The target is an immunity protein 63 domain-containing protein from Flavobacterium.

Target sequence: MQYIIRNRIDNEGKMYRVDIDFIPENLSLSAFFSQINLIYYPDFIIDIYSSSSTGYEYISLRMFSDIDWEDQLWIKSVMGRELCLGEIFLHHEFMGDNIISESLFDKILYDYSIKILDTYKEDNNLNNDYINWYQDENGKKNLHWKKDMIHSLSKLSQKIALEKK

Starting minibinder: MYPRLIEERGKVSESLLLLADFLADYIRRKAKSLDETLTEVYIDKEGNVLTVIKDGRIVTVTLRKNDTGEVDTVIMEIVEN

Co-folded model of the target and the binder:
Amino acid sequence: MQYIIRNRIDNEGKMYRVDIDFIPENLSLSAFFSQINLIYYPDFIIDIYSSSSTGYEYISLRMFSDIDWEDQLWIKSVMGRELCLGEIFLHHEFMGDNIISESLFDKILYDYSIKILDTYKEDNNLNNDYINWYQDENGKKNLHWKKDMIHSLSKLSQKIALEKK
Amino acid sequence: MYPRLIEERGKVSESLLLLADFLADYIRRKAKSLDETLTEVYIDKEGNVLTVIKDGRIVTVTLRKNDTGEVDTVIMEIVEN
């Protein structure tokens, strides 16, 4: 499986976005990455670093190391087989389901996250509007977002280094 | 398979806005690359997005804005077969 990580301008022409295209095409997996909430992105990376099942609205991510028998029944009913050691089940409520190796997912997430960091540099005028999502509706919180992203990615990099054999 | 319908009104979640924006871009790109199986794609400046129909898949995204210009309604229909 090959992938291309790219920028696009949103539909209103105001903000840069980061997308990922897979070869062969996997629209549900592309949608999964595009929907990662930027405010909570560092926490999401920490969950993946910890091999913890996680999710956000419309999306469930189940790690083999963190599922029970009810999850396996669900996965088998949808995918036609159980989840195996070193695999992740990705459920997108609307776009479909995937099984992917944890090591491949971790690598893709790392590469995607680097593009996220590069996209939101201070000197990009379109991204000035995007910077406001670092903050809640009162303009507070997530002042340390970039620091937290760098920290979480350092941990993910450590996990990826251990997965190389 | 029956269509999957998403409808959210009021304060629309960021996750749904991100999905709608992703799908609108996908539809727009497919319209530019489609040939003999092309169906109509219509996207206006008000954020309404119409469907790309490619053999066995229909994706429709509709966005509406309130008086302050914020999106307050997202309707998506996704049919795979």
């Amino acid at each position: 499986m090959q992938y291309i990580i790219r920028n696009r301008i949103d539909n209103e022409g105001k903000m840069y976005r980061v997308d990922i295209d897979f070869i062969p095409e996997n629209l549900s997996l592309s949608a999964f990455f595009s929907q990662i909430n930027l405010i909570y992105y560092p926490d999401f990376i920490i969950d993946i670093y910890s091999s913890s099942s996680t999710g956000y609205e419309y999306i469930s991510l189940r790690m083999f190391s963190d599922i029970d028998w009810e999850d396996q029944l669900w996965i088998k009913s949808v995918m036609g087989r159980e989840l195996c050691l070193g695999e992740i089940f990705l459920h997108h409520e609307f776009m479909g389901d995937n099984i992917i190796s944890e090591s491949l997912f971790d690598k893709i997430l790392y590469d995607y996250s680097i593009k996220i960091l590069d996209t939101y540099k201070e000197d990009n005028n379109l991204n000035n509007d995007y910077i406001n999502w670092y903050q809640d509706e009162n303009g507070k919180k997530n002042l340390h977002w970039k620091k937290d992203m760098i920290h979480s990615l350092s941990k993910l990099s450590q996990k990826i280094a251990l997965e190389k054999k | 398979m029956y269509p999957r319908l998403i409808e959210e009104r009021g304060k629309v979640s960021e996750s749904l806005l991100l999905l709608a924006d992703f799908l609108a871009d996908y539809i727009r790109r497919k319209a530019k690359s489609l040939d003999e199986t092309l169906t109509e794609v219509y996207i206006d400046k008000e954020g309404n997005v119409l469907t790309v129909i490619k053999d066995g898949r229909i994706v429709t995204v509709t966005l509406r804005k309130n008086d302050t210009g914020e999106v307050d309604t997202v309707i998506m229909e996704i049919v795979e077969n």

All structures and outcomes here are computational predictions, not laboratory measurements.

## Round 1

Q: Binder Leu19 packs against target Gln35, His92 and Met95, Lys65 forms a salt bridge with target Glu12, and Ile78 touches target Phe94. How does Leu19→Arg/Lys65→Ser/Ile78→Thr fare?

A: It ranks lower than the starting design, which remains the current lead. The variant cannot be placed reliably on the target. Losing two hydrophobic side chains and a charge pair together may explain why.

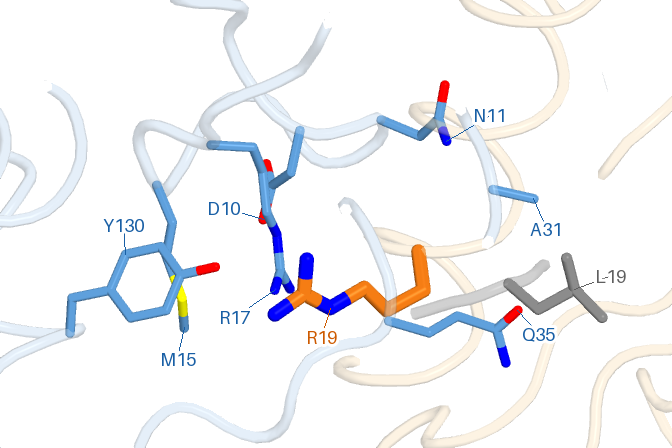
Leu19→Arg, overlaid on the earlier pose near target Ala31 and Gln35, with the old side chain gray, the new one orange and target residues blue. Here and below, any dashes link polar atoms that lie close in one sampled model; the text follows the consensus of the predictions, so the two can differ.

## Round 2

Q: Binder Ser13 and Arg28 hydrogen-bond to target Glu57 and Asn11, respectively, while Asp25 pairs with target Arg6 and Arg8. What does Ser13→His/Asp25→Trp/Arg28→Asn do?

A: It is predicted to impair binding and is dropped. No dependable pose emerges. Tryptophan cannot replace an acid's salt bridges, a plausible cause, though the swaps are not separated.

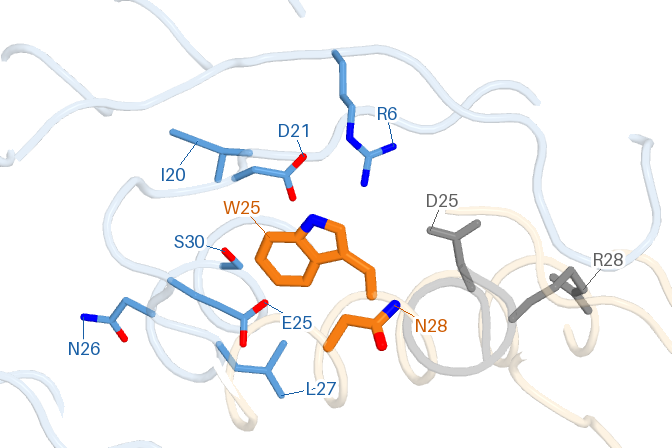
Asp25→Trp/Arg28→Asn, overlaid on the earlier pose near target Arg6, Glu25 and Leu27.

## Round 3

Q: Binder Lys11 has no lasting target contact, whereas Asp21 forms a salt bridge with target Arg8 and hydrogen bonds with Asn11. What follows from Lys11→Arg/Asp21→Trp?

A: The predicted effect is negative, and the current lead stays. The binding mode becomes uncertain, probably because a bulky, neutral ring fits poorly in this polar network.

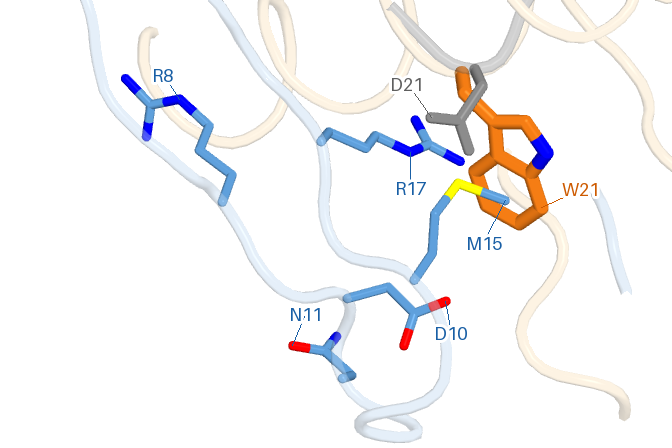
Asp21→Trp with target Arg8, Asp10, Asn11 and Arg17.

## Round 4

Q: Binder Arg4 packs on target Phe94 and hydrogen-bonds to the backbone of Glu93, and Ser13 bonds to target Glu57. Where does Arg4→Asn/Ser13→Asn rank?

A: About level with the current lead, which is kept. The pose shifts, Asn4 makes no stable contact, and binder Asp21 loses some links to target Asp10 and Asn11. Asn13 preserves the Glu57 bond, suggesting that another small donor can serve.

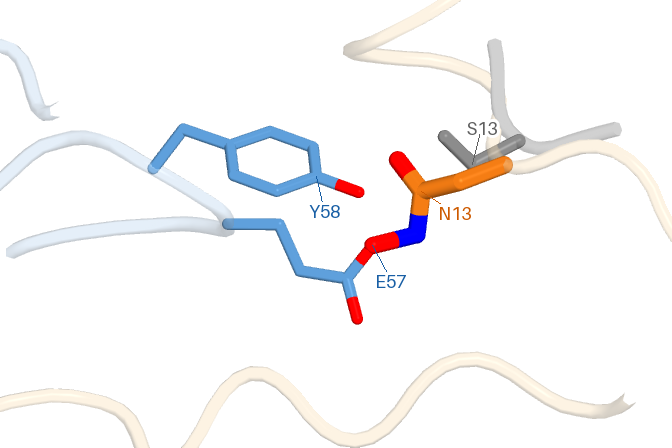
Ser13→Asn with target Glu57 and Tyr58.

## Round 5

Q: Binder Ile6 rests on target Phe94, and Asp25 pairs with target Arg6 and Arg8. What is the effect of Ile6→Arg/Asp25→Tyr?

A: The pair is predicted to weaken binding and is discarded, with no trustworthy pose. Again an aromatic replaces the acid at position 25, though placing a charge by Phe94 could also be responsible.

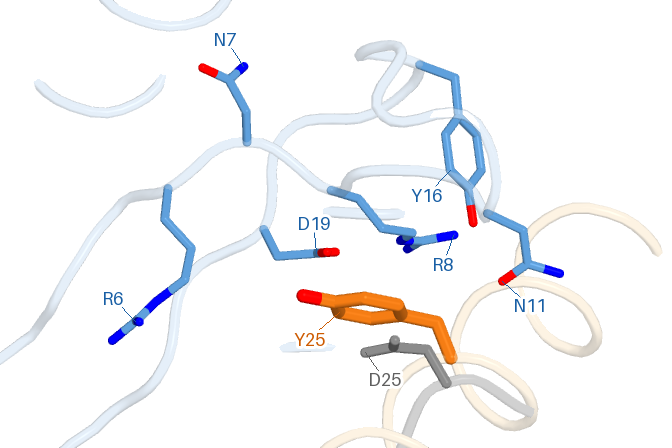
Asp25→Tyr with target Arg6, Arg8 and Asp19.

## Round 6

Q: Binder Leu34 lies in a loop without steady target contacts, and Ile78 packs on target Phe94. How does Leu34→Pro/Ile78→Leu compare?

A: It ranks higher and becomes the current lead. Pro34 stays off the interface and Leu78 only grazes Phe94. Binder Ser15 gains contacts with target Glu57 and Tyr58, while binder Asp21 loses some with Asp10 and Asn11. The swapped residues' own contacts do not explain the gain.

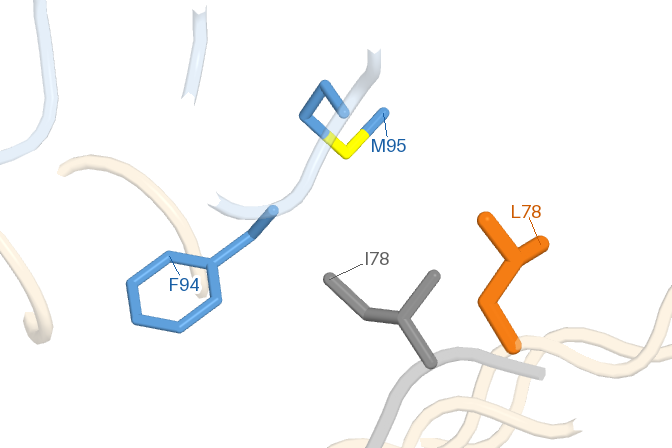
Ile78→Leu with target Phe94 and Met95.

## Round 7

Q: Binder Ser15 contacts target Gln35, Glu57 and Tyr58, Asp21 pairs with target Arg8, and Phe22 lies against target Leu27, Ser30, Ala31 and Ser34. What comes of Ser15→Asp/Asp21→Ser/Phe22→Ile?

A: The predicted effect is strongly negative, so the current lead stands. No reliable complex is modelled. An acid beside Glu57, a lost salt bridge and altered helix packing could each contribute.

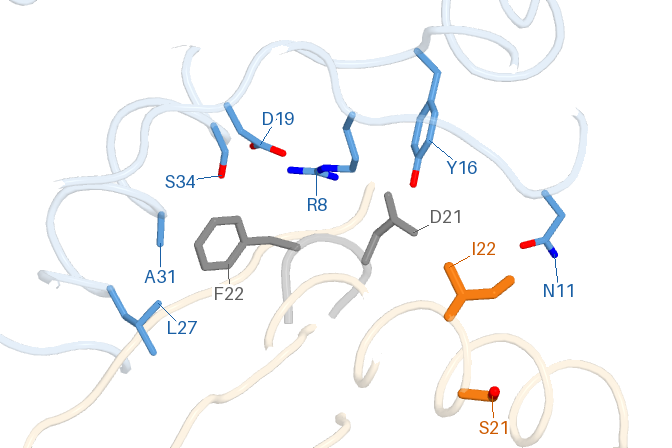
Phe22→Ile/Asp21→Ser, overlaid on the earlier pose near target Arg8, Leu27, Ala31 and Ser34.

## Round 8

Q: Binder Leu16 packs on target Tyr58, and Phe22 on the target's Leu27–Ser34 stretch. Binder Tyr26 touches target Leu27 and hydrogen-bonds to Glu25. How does Leu16→Thr/Phe22→Met/Tyr26→Phe do?

A: It ranks far lower and is set aside. Its placement is uncertain, perhaps because changes to packing and the loss of a hydroxyl add up along one helix face.

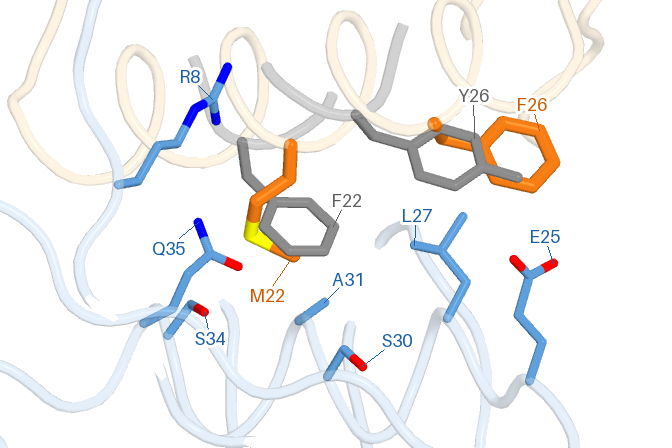
Phe22→Met/Tyr26→Phe with target Glu25, Leu27, Ala31 and Ser34.

## Round 9

Q: Binder strand residues Tyr2, Tyr42 and Ile43 have no consistent target contacts. What does Tyr2→His/Tyr42→Phe/Ile43→Thr do?

A: It is predicted to improve binding greatly and takes over as the current lead. In a shifted pose, His2 packs on target Asp10 and Tyr16, Phe42 packs on Phe94 and Met95, and Thr43 brushes Glu93 and Phe94.

Binder Glu14, Leu19 and Asp21 gain contacts with target Asn37, Tyr58 and Arg17, respectively, while binder Ile6 and Leu19 leave Phe94. A ring without a hydroxyl may suit that hydrophobic patch, but the credit belongs to the trio.

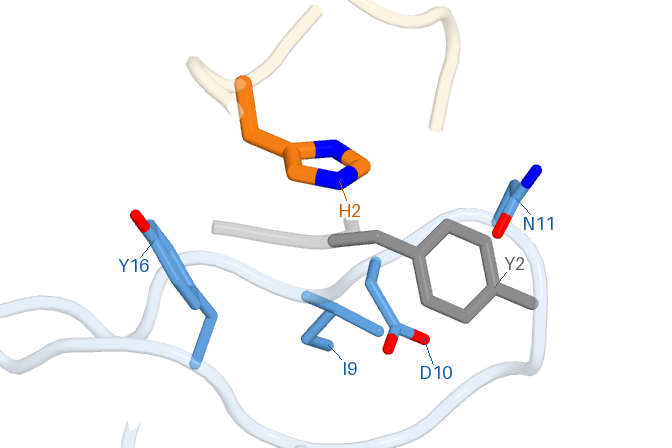
Tyr2→His with target Asp10, Asn11 and Tyr16, the old binder overlaid on the new pose.

## Round 10

Q: Binder Phe22 packs on target Leu27, Ser30, Ala31 and Ser34, and Asn81 skims target residues 9–11. What about Phe22→Tyr/Asn81→Gln?

A: This variant ranks lower and is not kept. Tyr22 trades Leu27 for target Asp19, and Gln81 only grazes target Glu12. The binder's Glu14 bond to target Asn37 and Leu19 packing on Tyr58 disappear, despite gains elsewhere. The added hydroxyl may nudge the helix out of place.

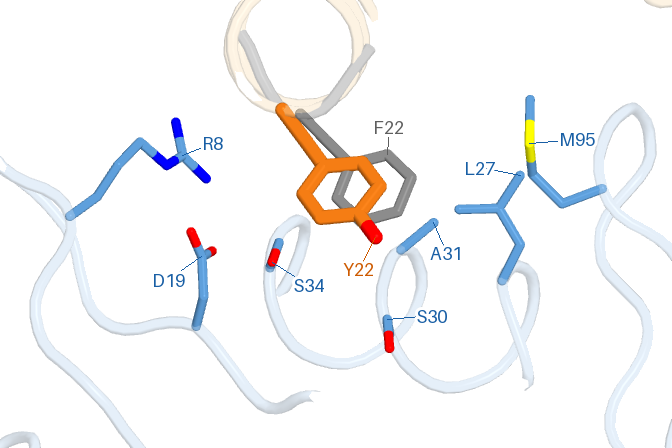
Phe22→Tyr with target Asp19, Leu27, Ser30, Ala31 and Ser34.

## Round 11

Q: Binder Glu14 hydrogen-bonds to target Asn37, while Asn48 and Leu50 pack on target Phe94. How does Glu14→Trp/Asn48→Val/Leu50→Met fare?

A: Binding is predicted to weaken sharply, and the current lead holds. The pose moves, Trp14 rests on target Glu137, and Val48 and Met50 lose steady contact. Binder Asp21 also parts from target Arg17. Binder Arg4 returns to Phe94, apparently without making up for these losses.

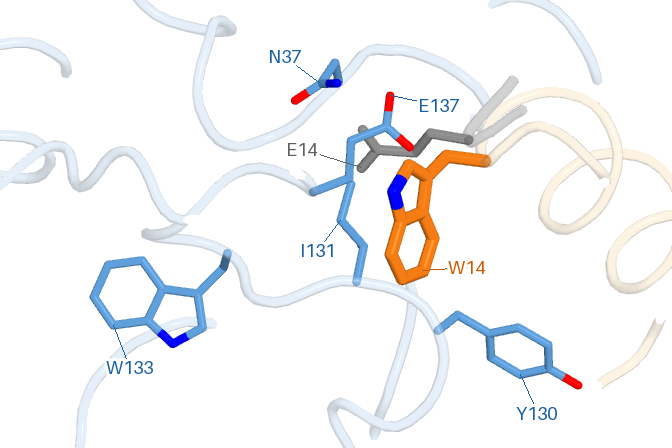
Glu14→Trp with target Asn37, Trp133 and Glu137.

## Round 12

Q: Binder Asp25 pairs with target Arg6 and packs on Arg8, close to target Asp19. Binder Asn81 touches the target only lightly. What does Asp25→Glu/Asn81→Tyr change?

A: The predicted effect is neutral, and neither swap is kept. Glu25 reproduces the contacts, and Tyr81 makes no steady ones. With rounds 2 and 5, this suggests that charge matters more than exact length at position 25.

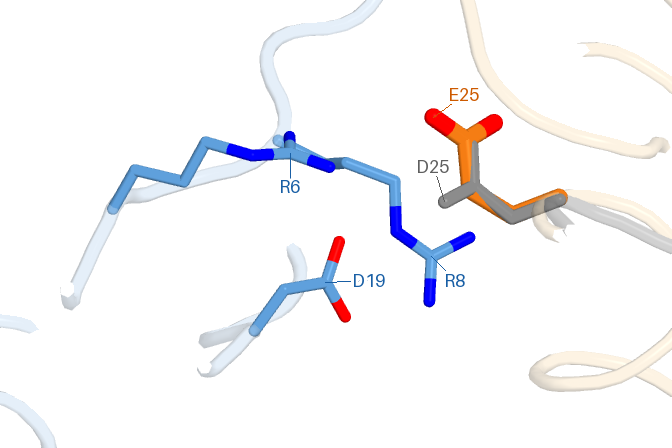
Asp25→Glu with target Arg6, Arg8 and Asp19.

## Round 13

Q: Binder Ser13 hydrogen-bonds to target Glu57, while Arg28 and Met76 have no stable target contact in the current lead. Where does Ser13→Thr/Arg28→Met/Met76→Phe rank?

A: Higher, and all three swaps are carried forward. Thr13 keeps the bond and also packs on Glu57, while Met28 and Phe76 make no steady contact. Binder Leu16 gains packing on target Tyr58, and binder Asp21 bonds to Tyr130. Threonine's extra methyl plausibly helps, though it is not tested alone.

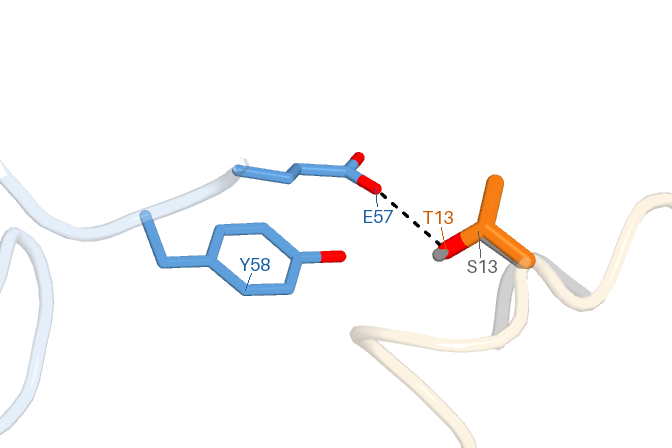
Ser13→Thr with target Glu57 and Tyr58.

## Round 14

Q: Binder Leu18 packs on target Gln35 and Ile131, Phe22 covers the target's Leu27–Ser34 patch, and Asn81 is marginal. What results from Leu18→Arg/Phe22→Ala/Asn81→Gln?

A: It is predicted to impair binding severely and is dropped. No convincing pose remains. Removing the ring while putting a charge into the neighbouring packing site likely disrupts the helix's fit.

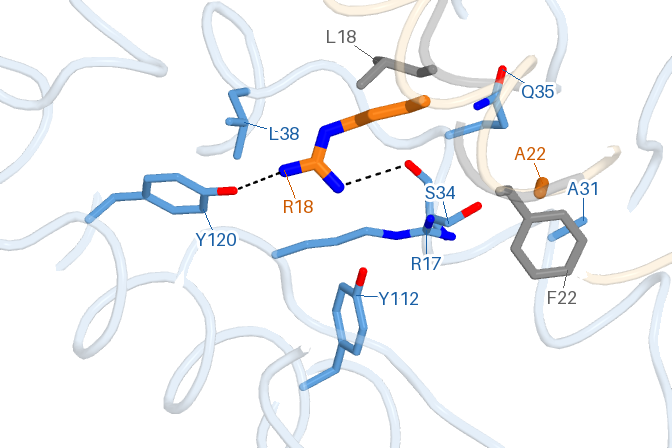
Leu18→Arg/Phe22→Ala with target Ala31, Ser34 and Gln35.

## Round 15

Q: Binder Leu18 and Phe22 start from those same contacts. How does Leu18→Ala/Phe22→Leu compare with the current lead?

A: It ranks about the same and is not adopted. Ala18 retains target Gln35, and Leu22 retains Ser30 and Ala31. Binder Leu19 gains target Met95, and binder Asp21 trades Tyr130 for more contact with Arg8, perhaps compensating. An aromatic at position 22 therefore seems not to be essential.

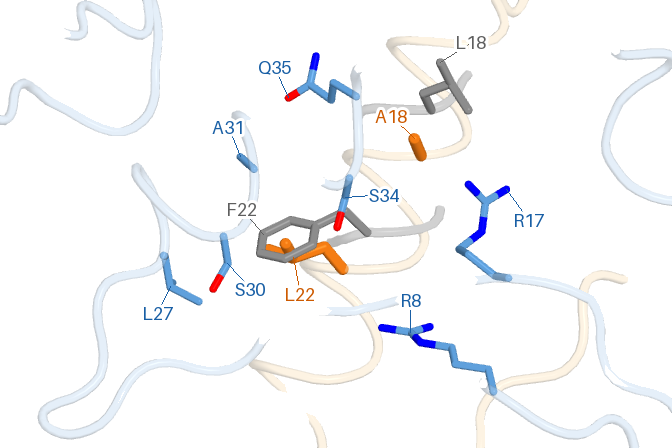
Phe22→Leu/Leu18→Ala with target Leu27, Ser30, Ala31 and Gln35.

## Round 16

Q: Binder Arg29 pairs with target Asp21 near target Arg6. Binder Asp44 packs on target Phe94 and the like-charged Glu93, and Lys45 grazes target Trp74 and Val78. What does Arg29→Lys/Asp44→Asn/Lys45→Arg do?

A: Predicted binding is essentially unchanged, and the current lead stays. Asn44 replaces repulsion with a hydrogen bond to Glu93, and Arg45 remains peripheral. Salt bridges from binder positions 29 and 25 are lost, which may cancel the benefit.

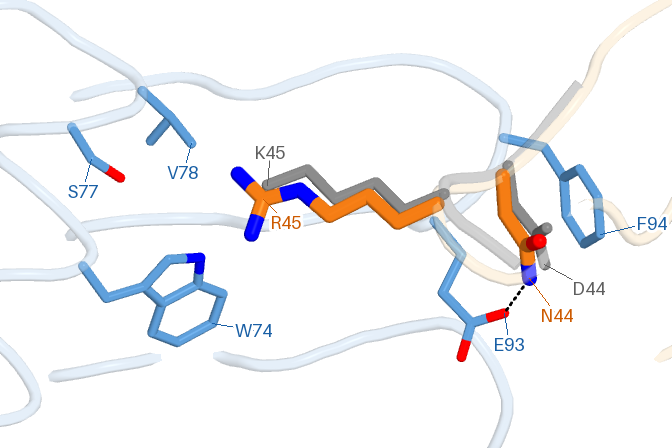
Asp44→Asn/Lys45→Arg with target Trp74, Val78, Glu93 and Phe94.

## The final design

The best design, from round 13, combines the swaps of rounds 6, 9 and 13. It ranks far higher than the start, with a confidently predicted interface.

Final sequence: MHPRLIEERGKVTESLLLLADFLADYIMRKAKSPDETLTEVFTDKEGNVLTVIKDGRIVTVTLRKNDTGEVDTVIFELVEN

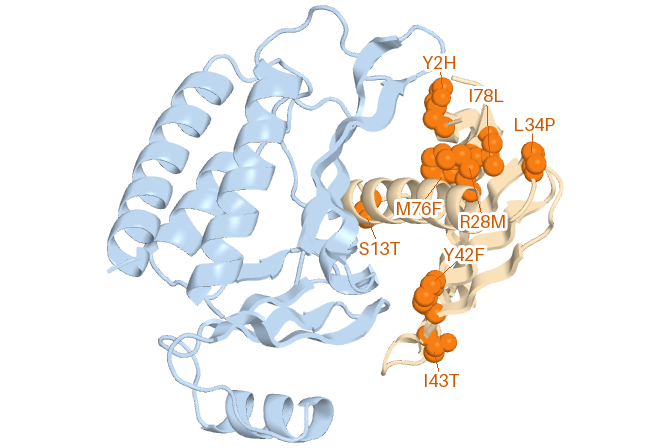
The final complex, with the target pale blue, the binder pale orange and side chains that differ from the start as orange spheres.

## What this target wants

The predictions favor a binder helix with a hydrophobic face: Leu16 and Leu19 on target Tyr58, Leu17 and Leu18 on Ile131, and Phe22 on the Leu27–Ser34 patch. Alanine at 18 with leucine at 22 is tolerated. Alongside, they favor acids at binder positions 21 and 25, facing target Arg8, Arg17 and Arg6.

Small polar residues suit binder positions 13 and 15, beside target Glu57, and binder Glu14 supplies a hydrogen bond to Asn37. From the strands, binder Phe42, Asn48, Leu50 and Leu63 pack around target Phe94, while His2 reaches Asp10 and Tyr16.

The predictions disfavor aromatics in place of the acids at 14, 21 and 25, arginine at 18 or 19, an acid at 15, and alanine or tyrosine at 22. Each of these comes with other swaps, so the individual warnings are inferences.